# Recognition of a Methanosphaera zinc ribbon protein by a nanobody

The target is a zinc ribbon domain-containing protein from Methanosphaera sp., and the sequence used here may be a single domain of it. The binder is a nanobody (VHH) of 126 residues.

Target sequence: MNICQSCSIPLYDKYKGTNKDASLSNEYCKYCYENGEFKEDRTLEEEIEHLIPMYIDDRDISEEEARVELRKILSPLKRWSKN

Starting nanobody: QVQLVESGGGPVEAGGSLRLSCAASGRTSDDIYMAWFRQAPGKEREFLSVLFGDEPALSIADSVKGRFTMSRDPAKITVYLQMNGLKPEDTAVYYCAARRTRIYSGIYEASEYGDWGQGTQVTVSS

Computed backbone of the complex, before any changes:
């Protein structure tokens, strides 16, 4: 399964974002990426903080534990790993 | 948040079939993970299958591959588990679970699911 290289969701065709030429992105989802641009100009740390509320809603863990886990999940992704 | 109600369990003879249903209500969503787990007496919950949104199942556990199939009715936010070729070792309480986080990592782990049904008993006689 291919995943969004920004937010890690499954990258089925209906969830793919769009490139500048309107073609489907094979790397980023529609929630992150449209018309060749990221919809939100965030740092990795800002993206982690944004995801924490929903992430802990499904888990019985602290916010600090969630930050550690989210960093491990997101930091290898193409958007955030930059080289 | 999401209320889940399983149905369709009961006694069945070995080799038989059952179809379990899980109706979701409350604060339902389109793009969530829904999964089936089971728990046999004295054992930990076992992952069976998971899907995302209205897409085909992402995975099926090796122990039931070829016999169990997960599907979804998007119109009713209902997931199904079709169970064929049932064996006595399939005897368990079957649970439906939902996970609002869209992140792919962790989808096989019961601890990653925040909403659970009460379970439905399946008893397979030899």
């Amino acid at each position: 399964m291919n995943i969004c290289q920004s937010c890690s969701i499954p990258l089925y065709d209906k969830y793919k974002g769009t490139n500048k030429d309107a073609s489907l992105s094979n790397e980023y989802c529609k929630y992150c990426y449209e018309n060749g641009e990221f919809k939100e100009d965030r740092t990795l740390e800002e993206e982690i903080e944004h995801l924490i509320p929903m992430y802990i809603d499904d888990r019985d863990i602290s916010e600090e534990e969630a930050r550690v886990e989210l960093r491990k999940i997101l930091s290898p992704l193409k958007r955030w790993s930059k080289n | 948040q999401v209320q889940l109600v399983e149905s369709g369990g009961g006694p069945v003879e070995a080799g038989g079939s059952l179809r379990l249903s899980c109706a979701a209500s409350g604060r339902t969503s389109d793009d969530i993970y829904m999964a089936w787990f089971r728990q046999a007496p004295g054992k930990e919950r076992e992952f069976l299958s998971v899907l995302f949104g209205d897409e085909p199942a992402l995975s099926i556990a090796d122990s039931v591959k070829g016999r169990f199939t997960m599907s979804r009715d998007p119109a009713k936010i209902t997931v199904y588990l079709q169970m064929n070729g049932l064996k006595p070792e399939d005897t368990a309480v079957y649970y439906c679970a939902a996970r609002r986080t869209r992140i792919y990592s962790g989808i096989y782990e019961a601890s990653e699911y925040g909403d659970w049904g009460q379970g439905t008993q399946v008893t397979v006689s030899s």

One part of the target's site is largely nonpolar and aromatic, with M1, I3, I9, P10, Y12, Y15 and Y31 alongside S8 and K14. Another sets M54, Y55 and I73 beside the charged D57, D58, R59 and E69. The nanobody's CDR1 and CDR2 loops meet the first part, while CDR3 spans both. Numbering is sequential along each chain and follows no antibody scheme.

All structures and binding effects described here are computed, not measured. Each variant is built on the best design so far, called the reference, and compared with it.

## The edge of CDR2

Following P56->G, the nanobody is predicted to bind the target more weakly. The proline only grazes target Y12, as does the glycine, while binder R99 now comes near the like charge of target R59. Proline restrains a backbone and glycine frees it, so the cost may lie in the shape of the loop. The starting design remains the reference.

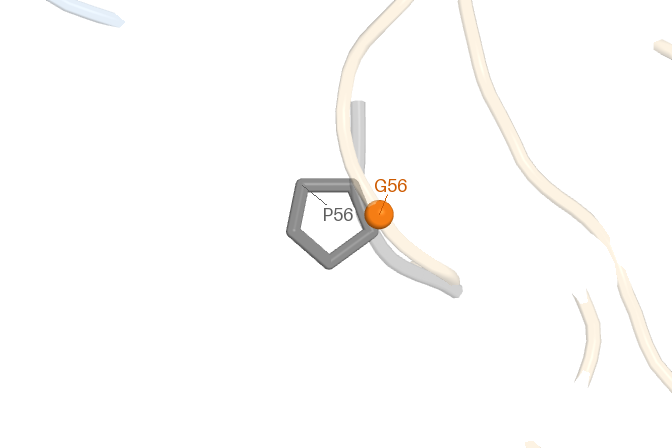
P56->G, with no target residue near enough to draw; close-ups show the old side chain in gray, the new one in orange and any target residues in blue. The close-ups each come from a single predicted structure, whose polar contacts are dashed; the discussion ignores those that don't recur across predictions.

For P56->L, the predicted call is worse. Leucine finds no lasting contact with the target, and binder F52 stops resting against target Y12. Since a flexible and a bulky replacement both lose ground, the proline ring probably helps arrange its neighbours. P56 is kept.

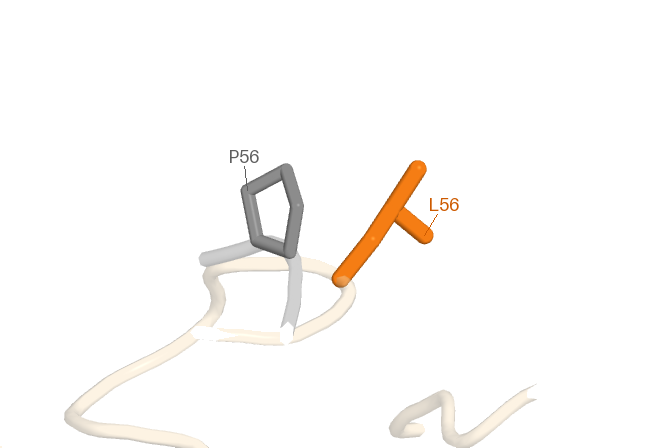
P56->L, with no target residue close enough to appear.

## CDR3 beside the charged patch

As long as E112->Q is included, the nanobody is expected to outbind the reference. The glutamate lies against target R59 and forms a salt bridge with it, but also sits near the negative charge of target E69. Glutamine holds R59 through a hydrogen bond instead, and binder R100 gains packing against target D57.

A neutral amide of similar size plausibly suits this mixed patch because it keeps a polar partner and sheds the repulsion. This variant becomes the reference.

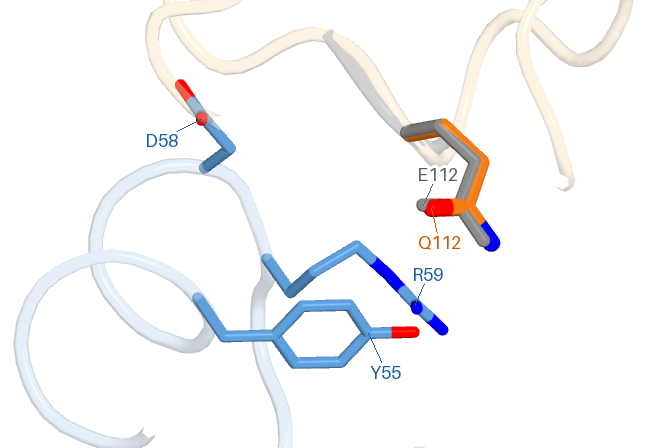
E112->Q beside target Y55, D58 and R59.

## Aromatic residues around target P10

Following F52->W in CDR2, modelled binding is much weaker. Tryptophan covers target P10, Y12 and Y15 just as phenylalanine does. Binder E55 even gains a salt bridge to target K14, and binder G114 a hydrogen bond between its backbone and that of target D58. These contacts do not explain the loss, and F52 stays.

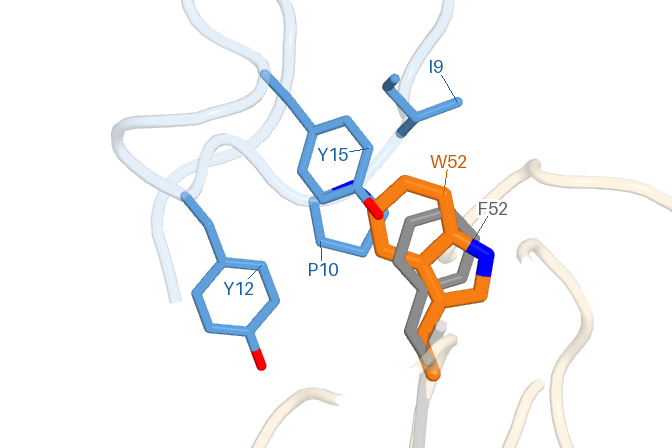
F52->W among target I9, P10, Y12 and Y15.

For Y33->V in CDR1, the predicted call is better. Tyrosine rests on target P10, whereas valine makes no persistent target contact. Elsewhere, binder E55 forms a salt bridge with target K14, binder L58 reaches target M1, and binder Y104 settles against P10. Binder F52 loses its contact with target Y15.

The smaller side chain may leave room for the surrounding loops to seat more favorably. The reference now carries E112->Q + Y33->V.

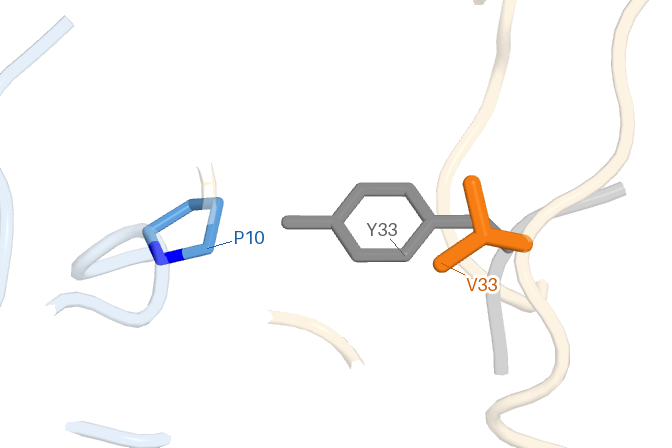
Y33->V next to target P10.

## CDR3 against the target's N-terminal segment

With Y104->R included, the nanobody is expected to fall far short of the reference. The tyrosine lies against target M1, I3 and P10, and its backbone hydrogen-bonds to the backbone of target S8. With arginine, no reliable bound arrangement emerges, so its contacts are unknown. A flexible, charged side chain is probably a poor match for this nonpolar surface, and the mutation is dropped.

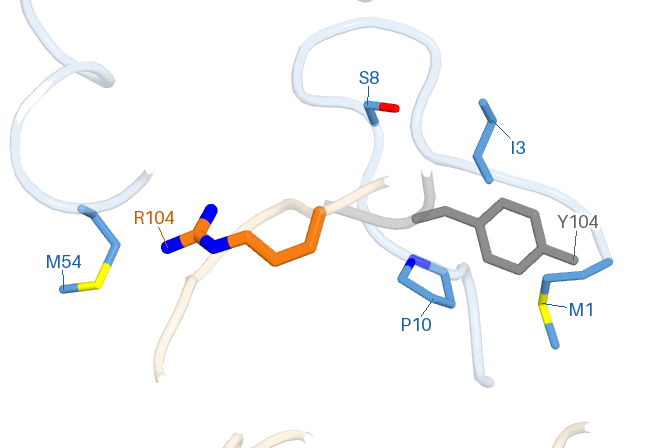
Y104->R, laid onto the earlier design's pose, with target M1, I3, S8, P10 and M54.

Following Y104->D, the nanobody is predicted to bind far more weakly. Aspartate has a backbone hydrogen bond to target S8 and touches S8 and I9, but gives up target M1, I3 and P10. The pose shifts: binder F52 moves from target P10 and Y12 to I9, and binder D31 loses its hydrogen bond to target Y15. The short, charged group apparently cannot replace the ring, despite some new packing elsewhere. The reference is unchanged.

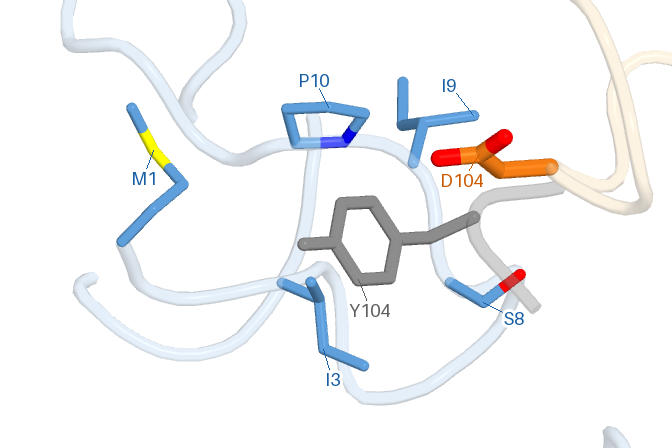
Y104->D with target M1, I3, S8, I9 and P10.

For Y104->F, the computed verdict is far worse. Phenylalanine retains the packing on target M1, I3 and P10 and the backbone bond to S8, so the local contacts leave the loss unexplained. Farther off, binder T101 parts from target Y55, and binder S111 loses its backbone hydrogen bond to target R59. Together, the replacements suggest that the whole tyrosine matters, hydroxyl as well as ring. Y104 is retained.

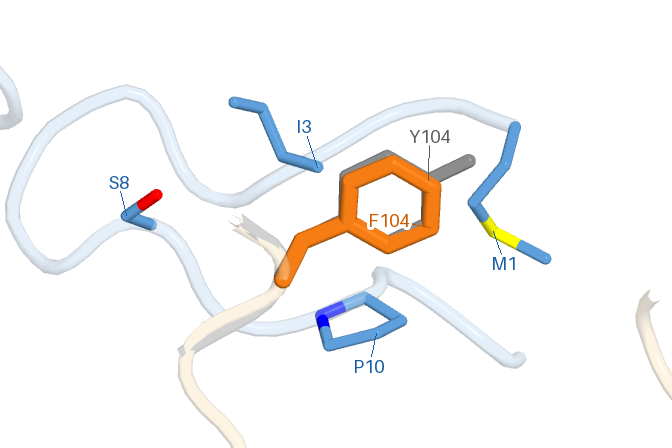
Y104->F with target M1, I3, S8 and P10.

## CDR1 at target Y15

As long as D31->W is present, the nanobody is predicted to underperform the reference by a wide margin. Aspartate both hydrogen-bonds to target Y15 and lies against it, while tryptophan merely brushes it. The links from binder T101 to target Y55 and from binder S111 to target R59 also disappear. A compact acceptor seems to suit the tyrosine better than a large ring does, and D31 stays.

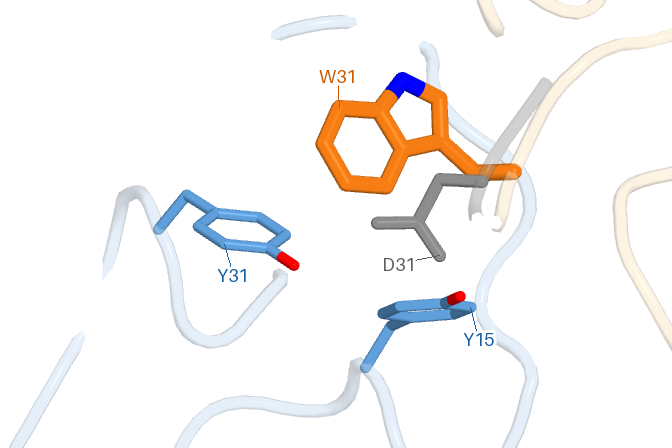
D31->W near target Y15 and Y31.

## CDR3 across the site

Following S111->Y, predicted binding is much weaker. Serine makes a backbone hydrogen bond to target R59, whereas tyrosine only skims target R59 and E69. Binder T101 also comes away from target Y55. Although any residue offers a backbone, a bulky side chain may move it out of bonding position. The mutation is not carried forward.

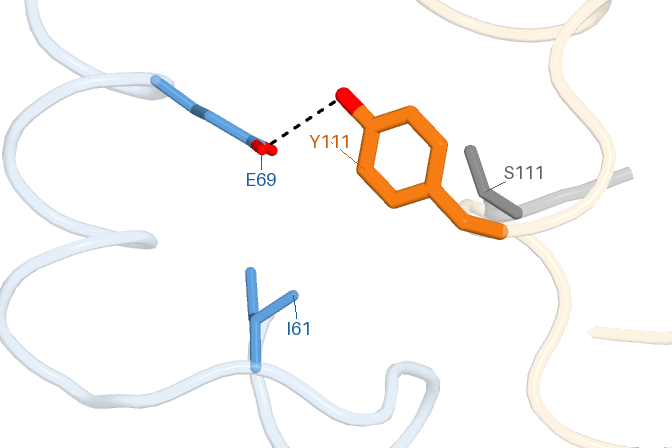
S111->Y near target I61 and E69.

For R102->W, the predicted call is far worse. Arginine lies along target I9 and Y31. Tryptophan keeps I9 and spreads over target P10, Y12 and Y15, but leaves Y31. Binder D31 loses its hydrogen bond to Y15, binder R100 its backbone bond to target D57, and binder T101 its contact with target Y55.

Gains elsewhere, including a salt bridge from binder R27 to D57, do not compensate. The indole may win its broader contact by unsettling its neighbours. R102 is kept.

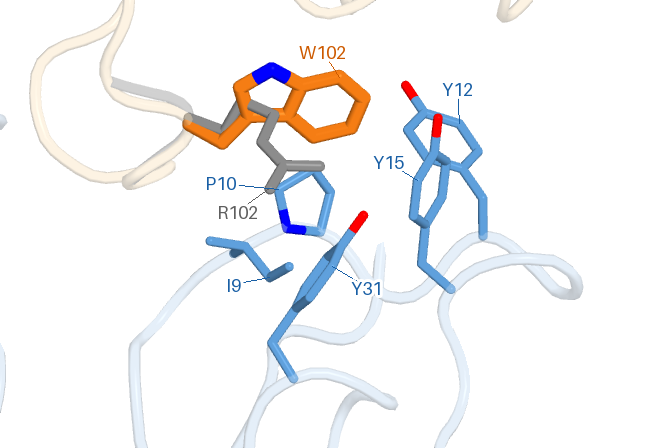
R102->W among target I9, P10, Y12, Y15 and Y31.

With Y113->L in place, the nanobody is expected to trail the reference badly. The tyrosine has only glancing contact with target R59, yet the leucine variant cannot be placed on the target with confidence. Direct contact hardly accounts for this, and the ring may instead support the fold of CDR3. The reference stands.

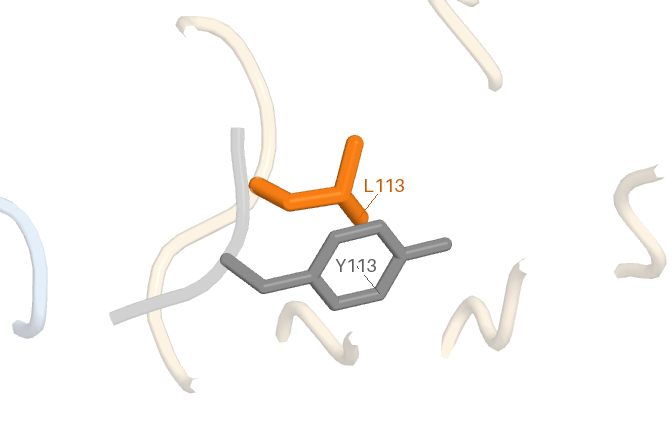
Y113->L, with no target residue within drawing distance.

Following G114->N, the nanobody is modelled to bind much more weakly. Glycine scarcely meets target D58 and R59, while asparagine presses against both and forms a backbone-to-backbone hydrogen bond with D58. Binder R27 and R99 gain contacts too.

However, binder R100 loses its salt bridge to D58 and its packing on target D57, and its backbone bond switches from D57 to D58. That rearrangement, or strain in a backbone suited to glycine, could outweigh the additions. G114 stays.

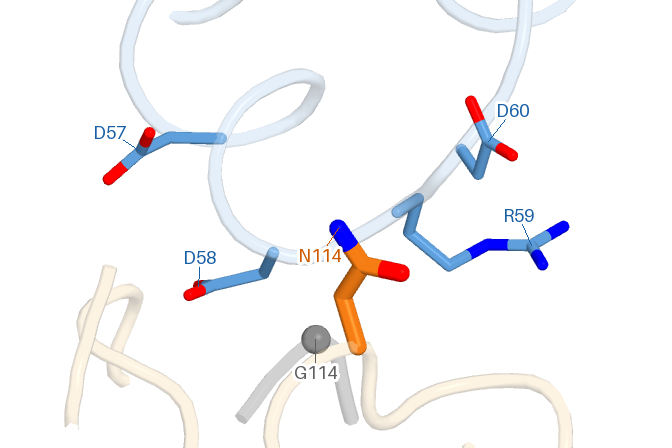
G114->N beside target D57, D58, R59 and D60.

For S111->R, the computed call is far worse. Arginine forms a salt bridge with target E69 but forfeits the serine's backbone bond to target R59. Binder R99 approaches the like charge of R59, binder R100 shifts its backbone bond from target D57 to D58, and binder T101 trades packing on target Y55 for a hydrogen bond to R59. As with tyrosine here, a large side chain seems to disturb the seating of the loop. Serine is retained.

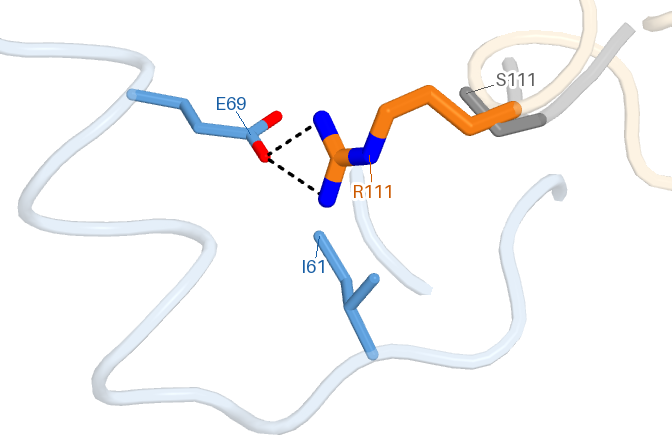
S111->R near target I61 and E69.

As long as R100->Y is included, the nanobody is predicted to bind far less well than the reference. Arginine forms salt bridges with target D57 and D58, and also engages D57 through packing and a backbone hydrogen bond. The tyrosine variant yields no trustworthy pose. Removing the positive charge that faces these aspartates is the likely cause, and R100 is kept.

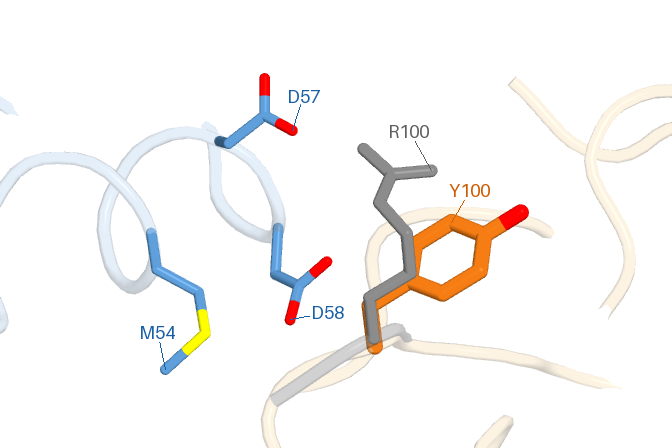
R100->Y with target M54, D57 and D58.

Following S105->I, expected binding is much weaker. Serine sits against target I73, whereas the isoleucine variant has no dependable bound structure. A nonpolar neighbour can favor a nonpolar partner, but this spot may lack room for a larger, branched one. The mutation is discarded.

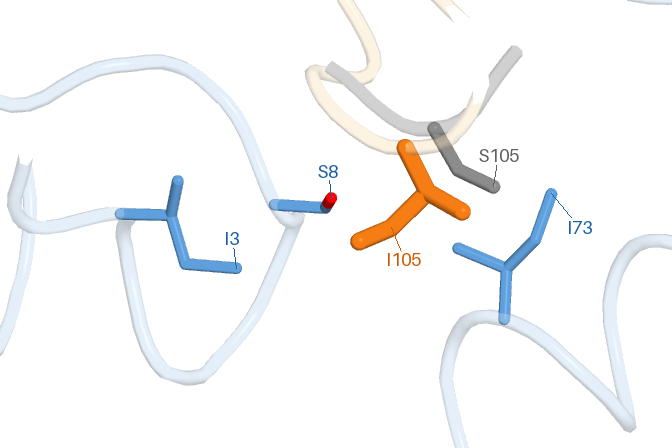
S105->I with target I3, S8 and I73.

## The interface as a whole

The best design carries E112->Q + Y33->V. It is predicted to bind far better than the starting nanobody, and its interface is modelled with confidence.

Final nanobody: QVQLVESGGGPVEAGGSLRLSCAASGRTSDDIVMAWFRQAPGKEREFLSVLFGDEPALSIADSVKGRFTMSRDPAKITVYLQMNGLKPEDTAVYYCAARRTRIYSGIYEASQYGDWGQGTQVTVSS

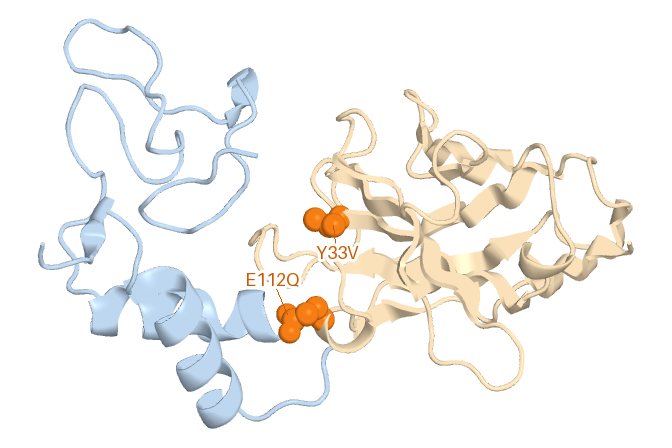
The final complex, with the target in pale blue, the binder in pale orange and the side chains from E112->Q + Y33->V as orange spheres.

The predictions favor an interface carried mainly by CDR3. Binder position 104 calls for tyrosine against target M1, I3 and P10, position 100 for arginine facing target D57 and D58, and position 102 for arginine along target I9 and Y31. At binder position 112, neutral glutamine is preferred to glutamate and hydrogen-bonds to target Y55 and R59 in the final model. Binder T101 and I103 add packing around target Y55, though neither is varied here.

In the other loops, the predictions favor binder D31 bonded to target Y15, binder F52 over target P10 and Y12, proline at binder position 56, and valine rather than tyrosine at 33. Binder D54 and E55, also unvaried, pair with target K14.

They disfavor extra bulk at binder positions 31, 52, 102, 105, 111 and 114, and the exchange of binder Y113 for leucine. Against this target, a new salt bridge or a wider contact is not enough to improve predicted binding, and mutations that gain one while disturbing the existing CDR3 contacts are best avoided.